Mutations in a nanobody designed against a ferritin-like diiron domain-containing protein

The target is a ferritin-like diiron domain-containing protein, possibly just one domain of it.

Target sequence: MKDLKGTKTEKNLMEAFAGESQARNKYTYFASKAKKEGYEQIASIFLETAENEKEHAKLHFKKLEGIGNTIDNLKAAAAGENFEWTEMYPRMAKDAREEGFEEIAKMFEGIAEIEKGHEARYQKLLKI

Starting nanobody, numbered sequentially rather than by an antibody scheme: EVQLVESGGGLVQAGGSLRLSCVASGIDSFMSFLAWYRQPPGNERDWVATIRMINIYYADSVKGRFTVSRDNAKNTLYLQMNSLEPEDTATYYCWDYRNRIWGQGTLVTVSS

All structures and binding outcomes here are computed predictions, not assay results.

Trial 1 makes M31N in CDR1 and R52H in CDR2, and our model suggests that the pair enhances recognition of the target. M31 lies against target F61 and G66, whereas N31 only grazes target G66 and A76. H52 gives up the salt bridge from R52 to target E84. Elsewhere, binder W47 gains contact with target F83 and binder R98 pairs with target D72, while two other contacts lapse. The local changes do not explain the gain. Both mutations enter the running best.

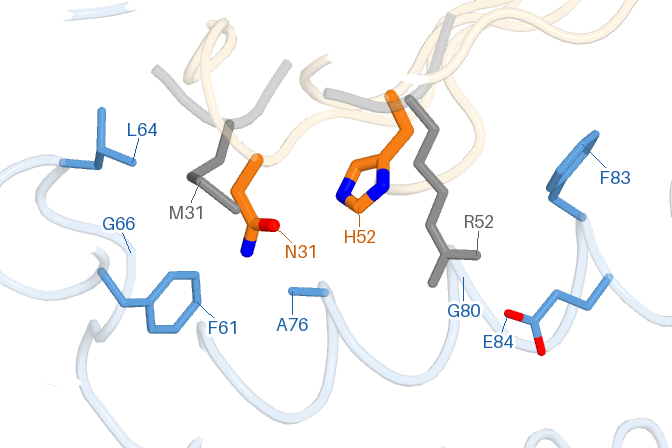
M31N and R52H near target F61, G66, A76 and E84, with old side chains gray, new ones orange and target residues blue. These views use one predicted model apiece and draw its polar contacts as dashes; some don't hold up in repeat predictions, and the text doesn't count them.

Trial 2 combines T50V in CDR2 with R100T in CDR3, and the predicted interaction loses much strength against the running best. T50 rests against target F83, while R100 contacts target N82 and forms a salt bridge with target E119. Valine lacks threonine's hydroxyl, and threonine lacks arginine's reach and charge. The variant cannot be placed reliably on the target, so its contacts are unknown. Neither mutation is kept.

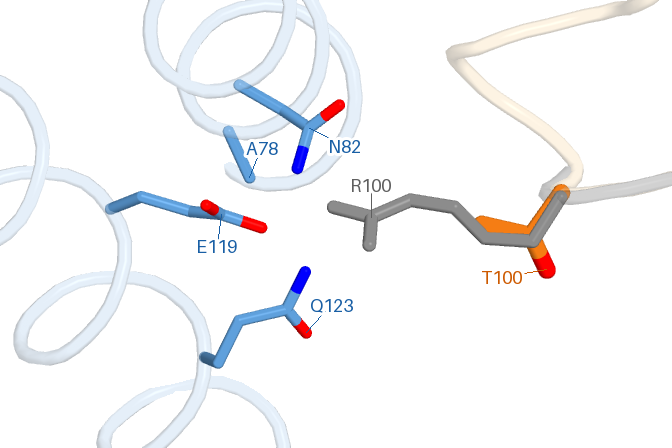
R100T, laid onto the earlier design's pose, near target A78, N82, E119 and Q123.

Trial 3 introduces D28W in CDR1 and R98T in CDR3, after which the binder is predicted to bind more tightly. D28 sits at the edge of the interface near target E65, so removing its negative charge may relieve repulsion. W28 brushes target K5, which binder A73 now also contacts. T98 stays against target K75 but loses the salt bridge to target D72. Both mutations are carried forward.

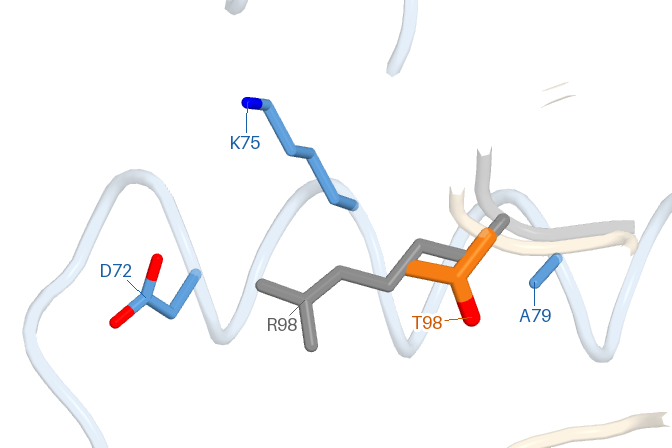
R98T beside target D72, K75 and A79.

Trial 4 pairs F30Q in CDR1 with Y97R in CDR3, and in silico affinity declines sharply relative to the running best. F30 covers a largely nonpolar patch of target M14, F61, L64 and G66, where polar Q30 makes only glancing contact. R97 retains the contacts of Y97 with target A79 and F83 and adds a hydrogen bond to target N82. However, binder R100 loses target N82 and E119, perhaps displaced by a second arginine nearby. The running best stands.

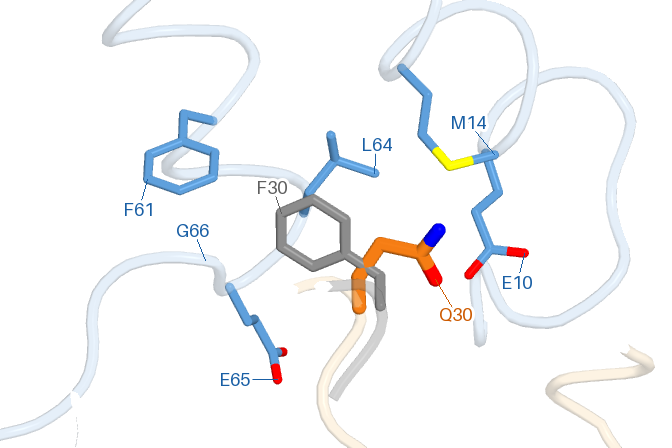
F30Q near target E10, M14, F61 and L64.

Trial 5 makes N31F and R100K, and binding is likely to be much poorer. F31 meets target F61, L64 and G66 more fully than N31 does, but neighboring binder F30 loses target F61 and G66, suggesting that the rings compete for space. K100 only skims target E119 and Q123. It preserves the charge of R100 without the salt bridge or the hydrogen bond to the backbone of target A78. The pair is discarded.

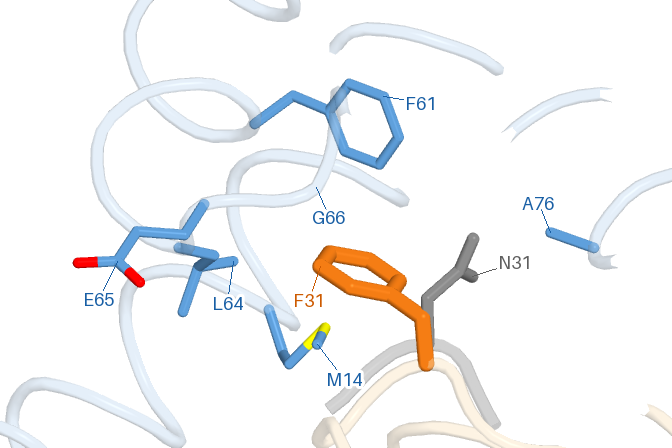
N31F near target F61, L64 and G66.

In trial 6, the binder bearing F30W and the CDR2 mutation M53Q is predicted to engage the target far less tightly than the running best does. W30 retains the contacts of F30, reaches target F17 and hydrogen-bonds to the backbone of target L64. M53 nestles against target M14 and F17, which Q53 hardly meets. A polar amide may suit these nonpolar residues poorly, though the larger ring could also contribute. Neither mutation is retained.

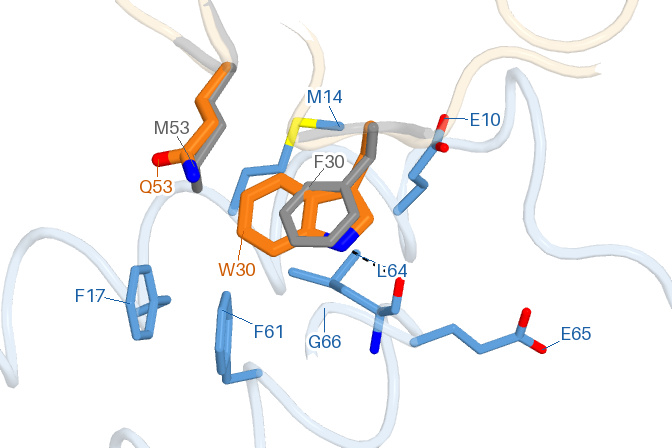
F30W and M53Q near target M14, F17, F61 and L64.

Trial 7 tests W28Y with R100Y, and our model suggests that they greatly hinder recognition of the target. Y28 forms a backbone hydrogen bond with target K5, but binder A73 loses that residue. Y100 hydrogen-bonds to target E119 and Q123, a neutral replacement for the salt bridge that also leaves target A78 and N82 unengaged. The running best is unchanged.

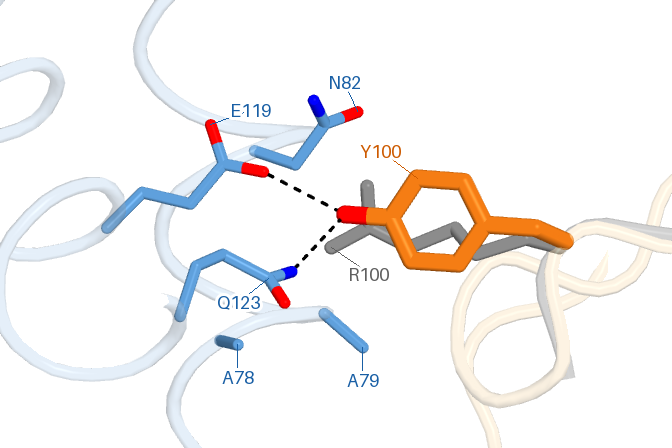
R100Y near target A78, N82, E119 and Q123.

Trial 8 combines Y57K in CDR2 with Y97W, and the modelled interaction is far weaker than that of the running best. Both tyrosines contact target F83, with Y57 also meeting target M88 and Y97 meeting target A79. No dependable binding arrangement emerges for the variant. Putting a charge on this nonpolar surface while enlarging the other ring may spoil the fit. Both tyrosines stay.

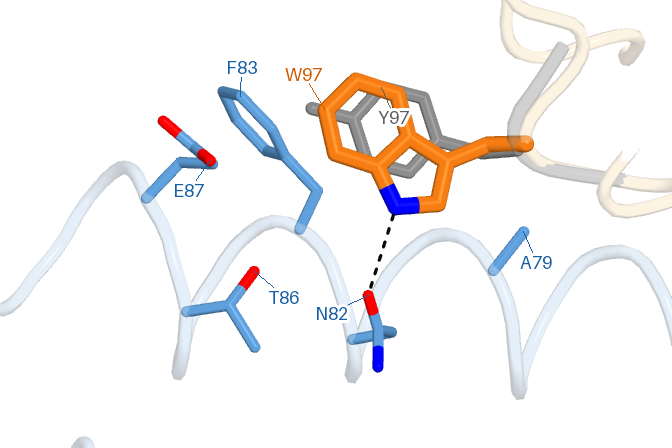
Y97W near target A79, N82 and F83.

With W28Y and M53W in trial 9, the binder is expected to bind much more loosely. Y28 has no lasting target contact, and the link to target K5 passes from binder A73 to binder N75. W53 retains target M14 but exchanges target F17 for F61 and L64, while binder F30 loses target M14. The bulky ring appears to intrude on the patch that F30 occupies. These mutations are dropped.

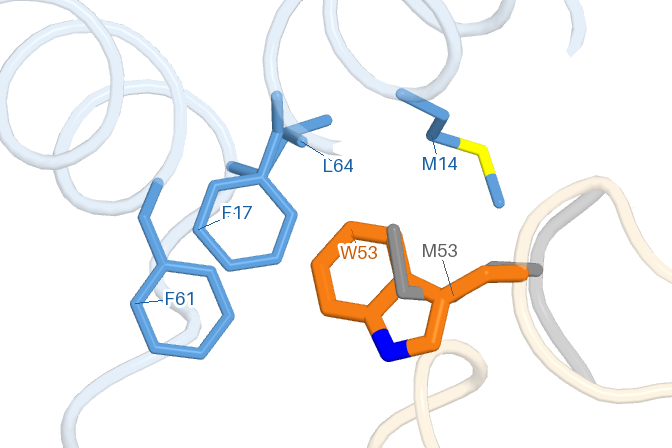
M53W near target M14, F17, F61 and L64.

Trial 10 makes F30N and R100L, and computed affinity falls well below that of the running best. N30 retains target M14 and L64 and hydrogen-bonds to target E10 and the L64 backbone, but gives up target F61 and G66. Nonpolar L100 replaces none of the arginine's interactions. The new hydrogen bonds apparently cannot offset these losses, and the pair is set aside.

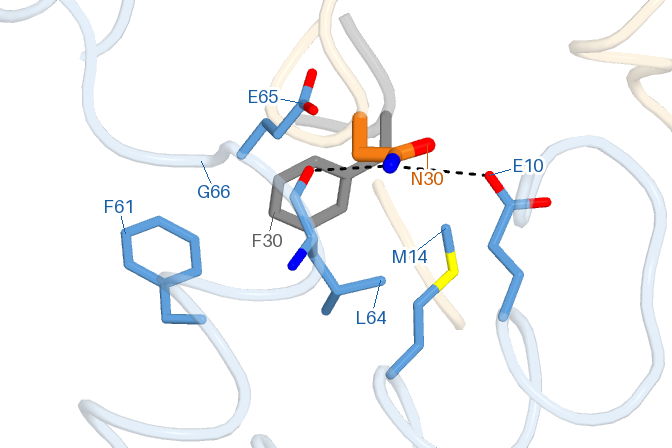
F30N near target E10, M14, F61 and L64.

Trial 11 pairs I54K in CDR2 with Y97F, and binding is likely to be far poorer. I54 lies against target M14 and E15. K54 keeps only the first and forms no salt bridge with the second, despite their opposite charges. F97 preserves the contacts with target A79 and F83 and adds target N82. These modest differences do not explain so large a decline. Neither mutation advances.

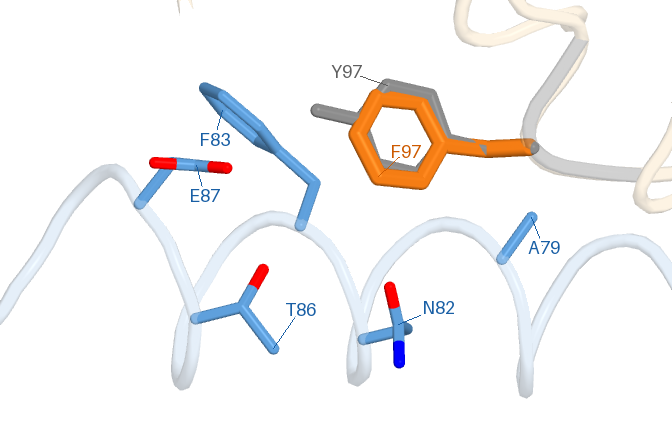
Y97F near target A79, N82 and F83.

In trial 12, the binder bearing F33Q in CDR1 and T50I is predicted to engage the target much less tightly. F33 lies across target A79, G80 and F83, where the two small residues probably leave room for a flat ring. Glutamine removes that ring, and isoleucine adds bulk at position 50, beside target F83. The variant's position on the target is uncertain, and the running best remains.

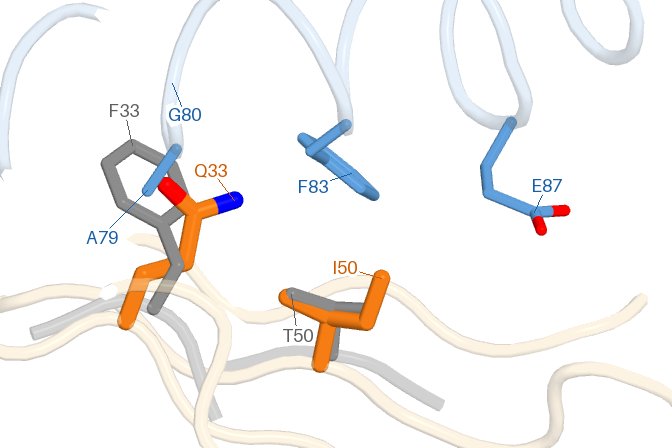
F33Q and T50I near target A79, G80, F83 and E87.

Trial 13 tests M53S with T98L, and our model suggests that they strongly hinder recognition. Short, polar S53 loses target F17 and only grazes target M14. L98 adds target A76 to its contact with target K75, and binder N31 gains a hydrogen bond to the target G66 backbone, though binder F30 and A73 each lose a contact. Uncovering the nonpolar patch at position 53 is a plausible cost. Neither mutation is kept.

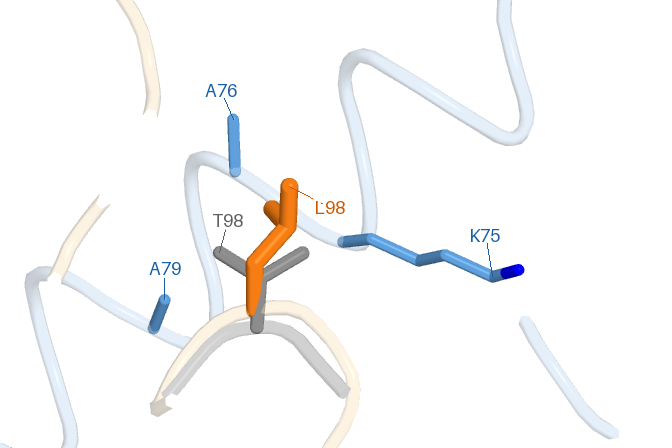
T98L beside target K75, A76 and A79.

Trial 14 combines Y57W with R100V, and the predicted interaction loses strength against the running best, though not drastically. W57 preserves the tyrosine's contacts with target F83 and M88, while V100 makes no stable target contact. Losing the arginine probably accounts for the decline. Its smaller size here cautions against blaming position 100 alone for the steeper ones. The pair is not adopted.

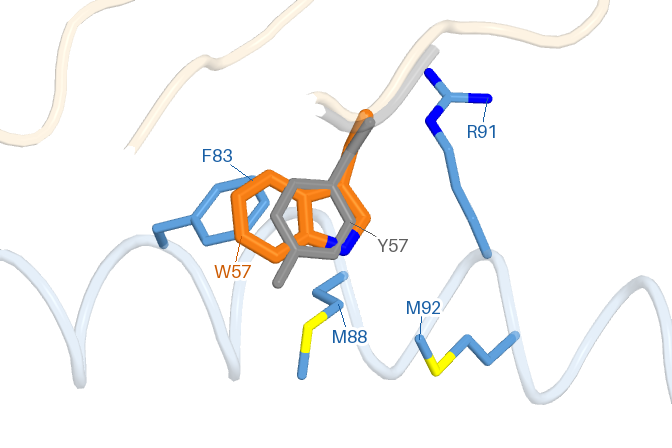
Y57W near target F83, M88 and R91.

With W28T and Y97R in trial 15, the binder is expected to bind far more loosely. T28, like W28, only brushes target K5. R97 keeps target A79 and F83, hydrogen-bonds to target N82 and forms a salt bridge with target E87. Meanwhile, binder W47 loses target F83, binder A73 loses target K5 and binder R100 loses target N82. As in trial 4, R97 seems to gain contacts at other residues' expense. The running best holds.

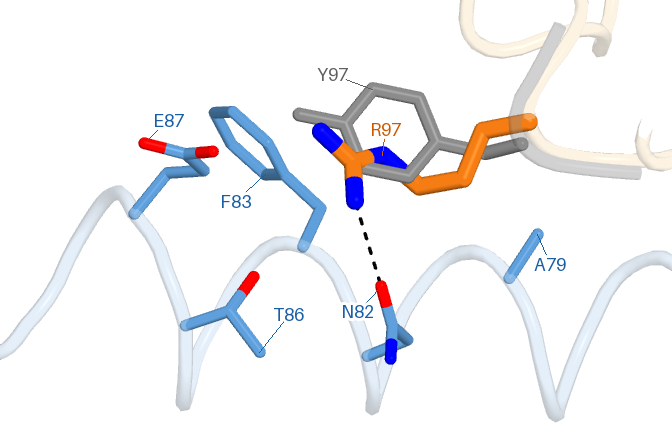
Y97R near target A79, N82, F83 and E87.

Trial 16 makes Y97I and R100K, and in silico affinity declines steeply. I97 retains target A79 but loses the tyrosine's contact with target F83. K100 hydrogen-bonds to target Q123 instead of engaging target A78, N82 and E119, again suggesting that charge alone cannot replace arginine's branched hydrogen-bonding group. Both mutations are discarded.

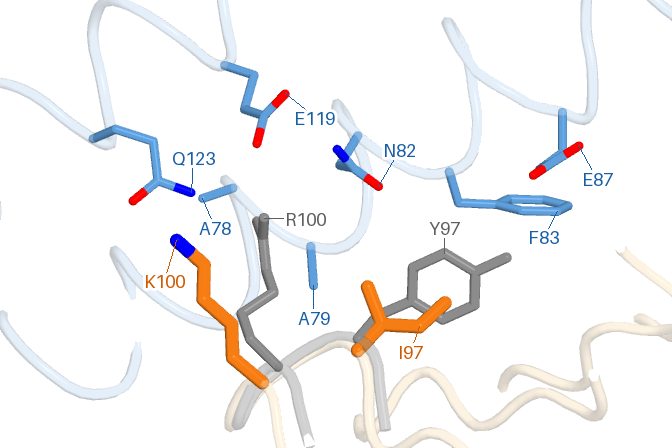
Y97I and R100K near target A79, N82, F83, E119 and Q123.

Trial 17 pairs T50R with Y57E, and binding is likely to be much poorer. T50 and Y57 both contact target F83, and Y57 also covers target M88. The variant yields no trustworthy bound structure. Two charged side chains, costly to strip of water, probably suit this hydrophobic surface badly. Neither is carried forward.

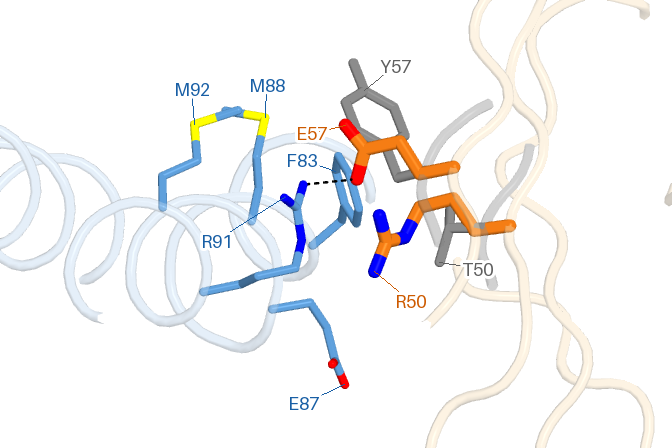
T50R and Y57E near target F83, E87, M88 and R91.

In trial 18, the binder bearing F30V and F33Y is predicted to engage the target more tightly than the running best does. V30 keeps target M14 and L64 but releases target F61 and G66. Binder N31 now settles against target F61 and A76 and hydrogen-bonds to the target G66 backbone, perhaps using the freed space. Y33 preserves the ring contacts with target A79, G80 and F83. Neither mutation is tested alone, and both join the running best.

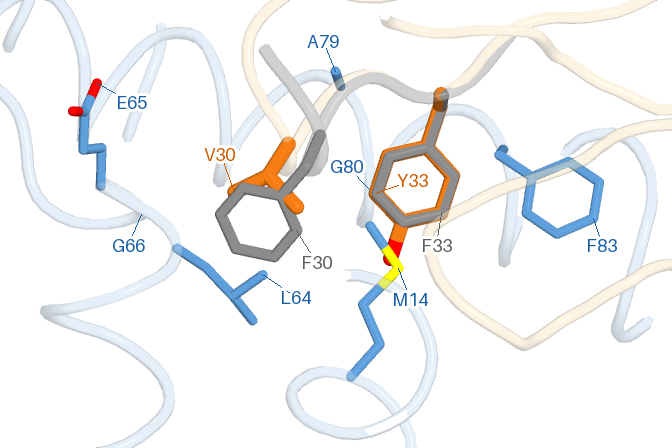
F30V and F33Y near target M14, L64, A79, G80 and F83.

This design is the best overall, carrying D28W, F30V, M31N, F33Y, R52H and R98T. It is predicted to bind far better than the start, and its interface is modelled with confidence.

Final sequence: EVQLVESGGGLVQAGGSLRLSCVASGIWSVNSYLAWYRQPPGNERDWVATIHMINIYYADSVKGRFTVSRDNAKNTLYLQMNSLEPEDTATYYCWDYTNRIWGQGTLVTVSS

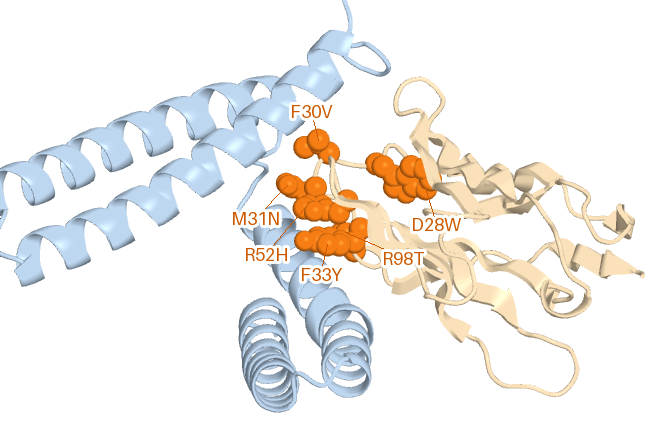
The final complex, with the target pale blue, the binder pale orange and side chains that differ from the start as orange spheres.

The predictions favor a binder that covers two nonpolar regions of the target, although paired mutations make each positional preference an inference. Around target A79, G80, F83 and M88, they favor aromatic rings at binder positions 33, 47, 57 and 97, with a small threonine at 50. Around target M14, F17 and L64, they favor moderate-sized hydrophobic side chains, namely binder V30, M53 and I54, with N31 alongside to bond to the target G66 backbone.

Among polar contacts, the predictions favor arginine at binder position 100, which engages target A78, N82 and E119; every variant replacing it fares worse. Binder framework residues Y37 and N72 supply hydrogen bonds to target E87 and E10, while the salt bridges from binder positions 52 and 98 appear dispensable. The predictions disfavor charges around target F83, polar side chains at binder positions 30 and 53, and larger rings that may crowd their neighbors at 30, 31 and 53.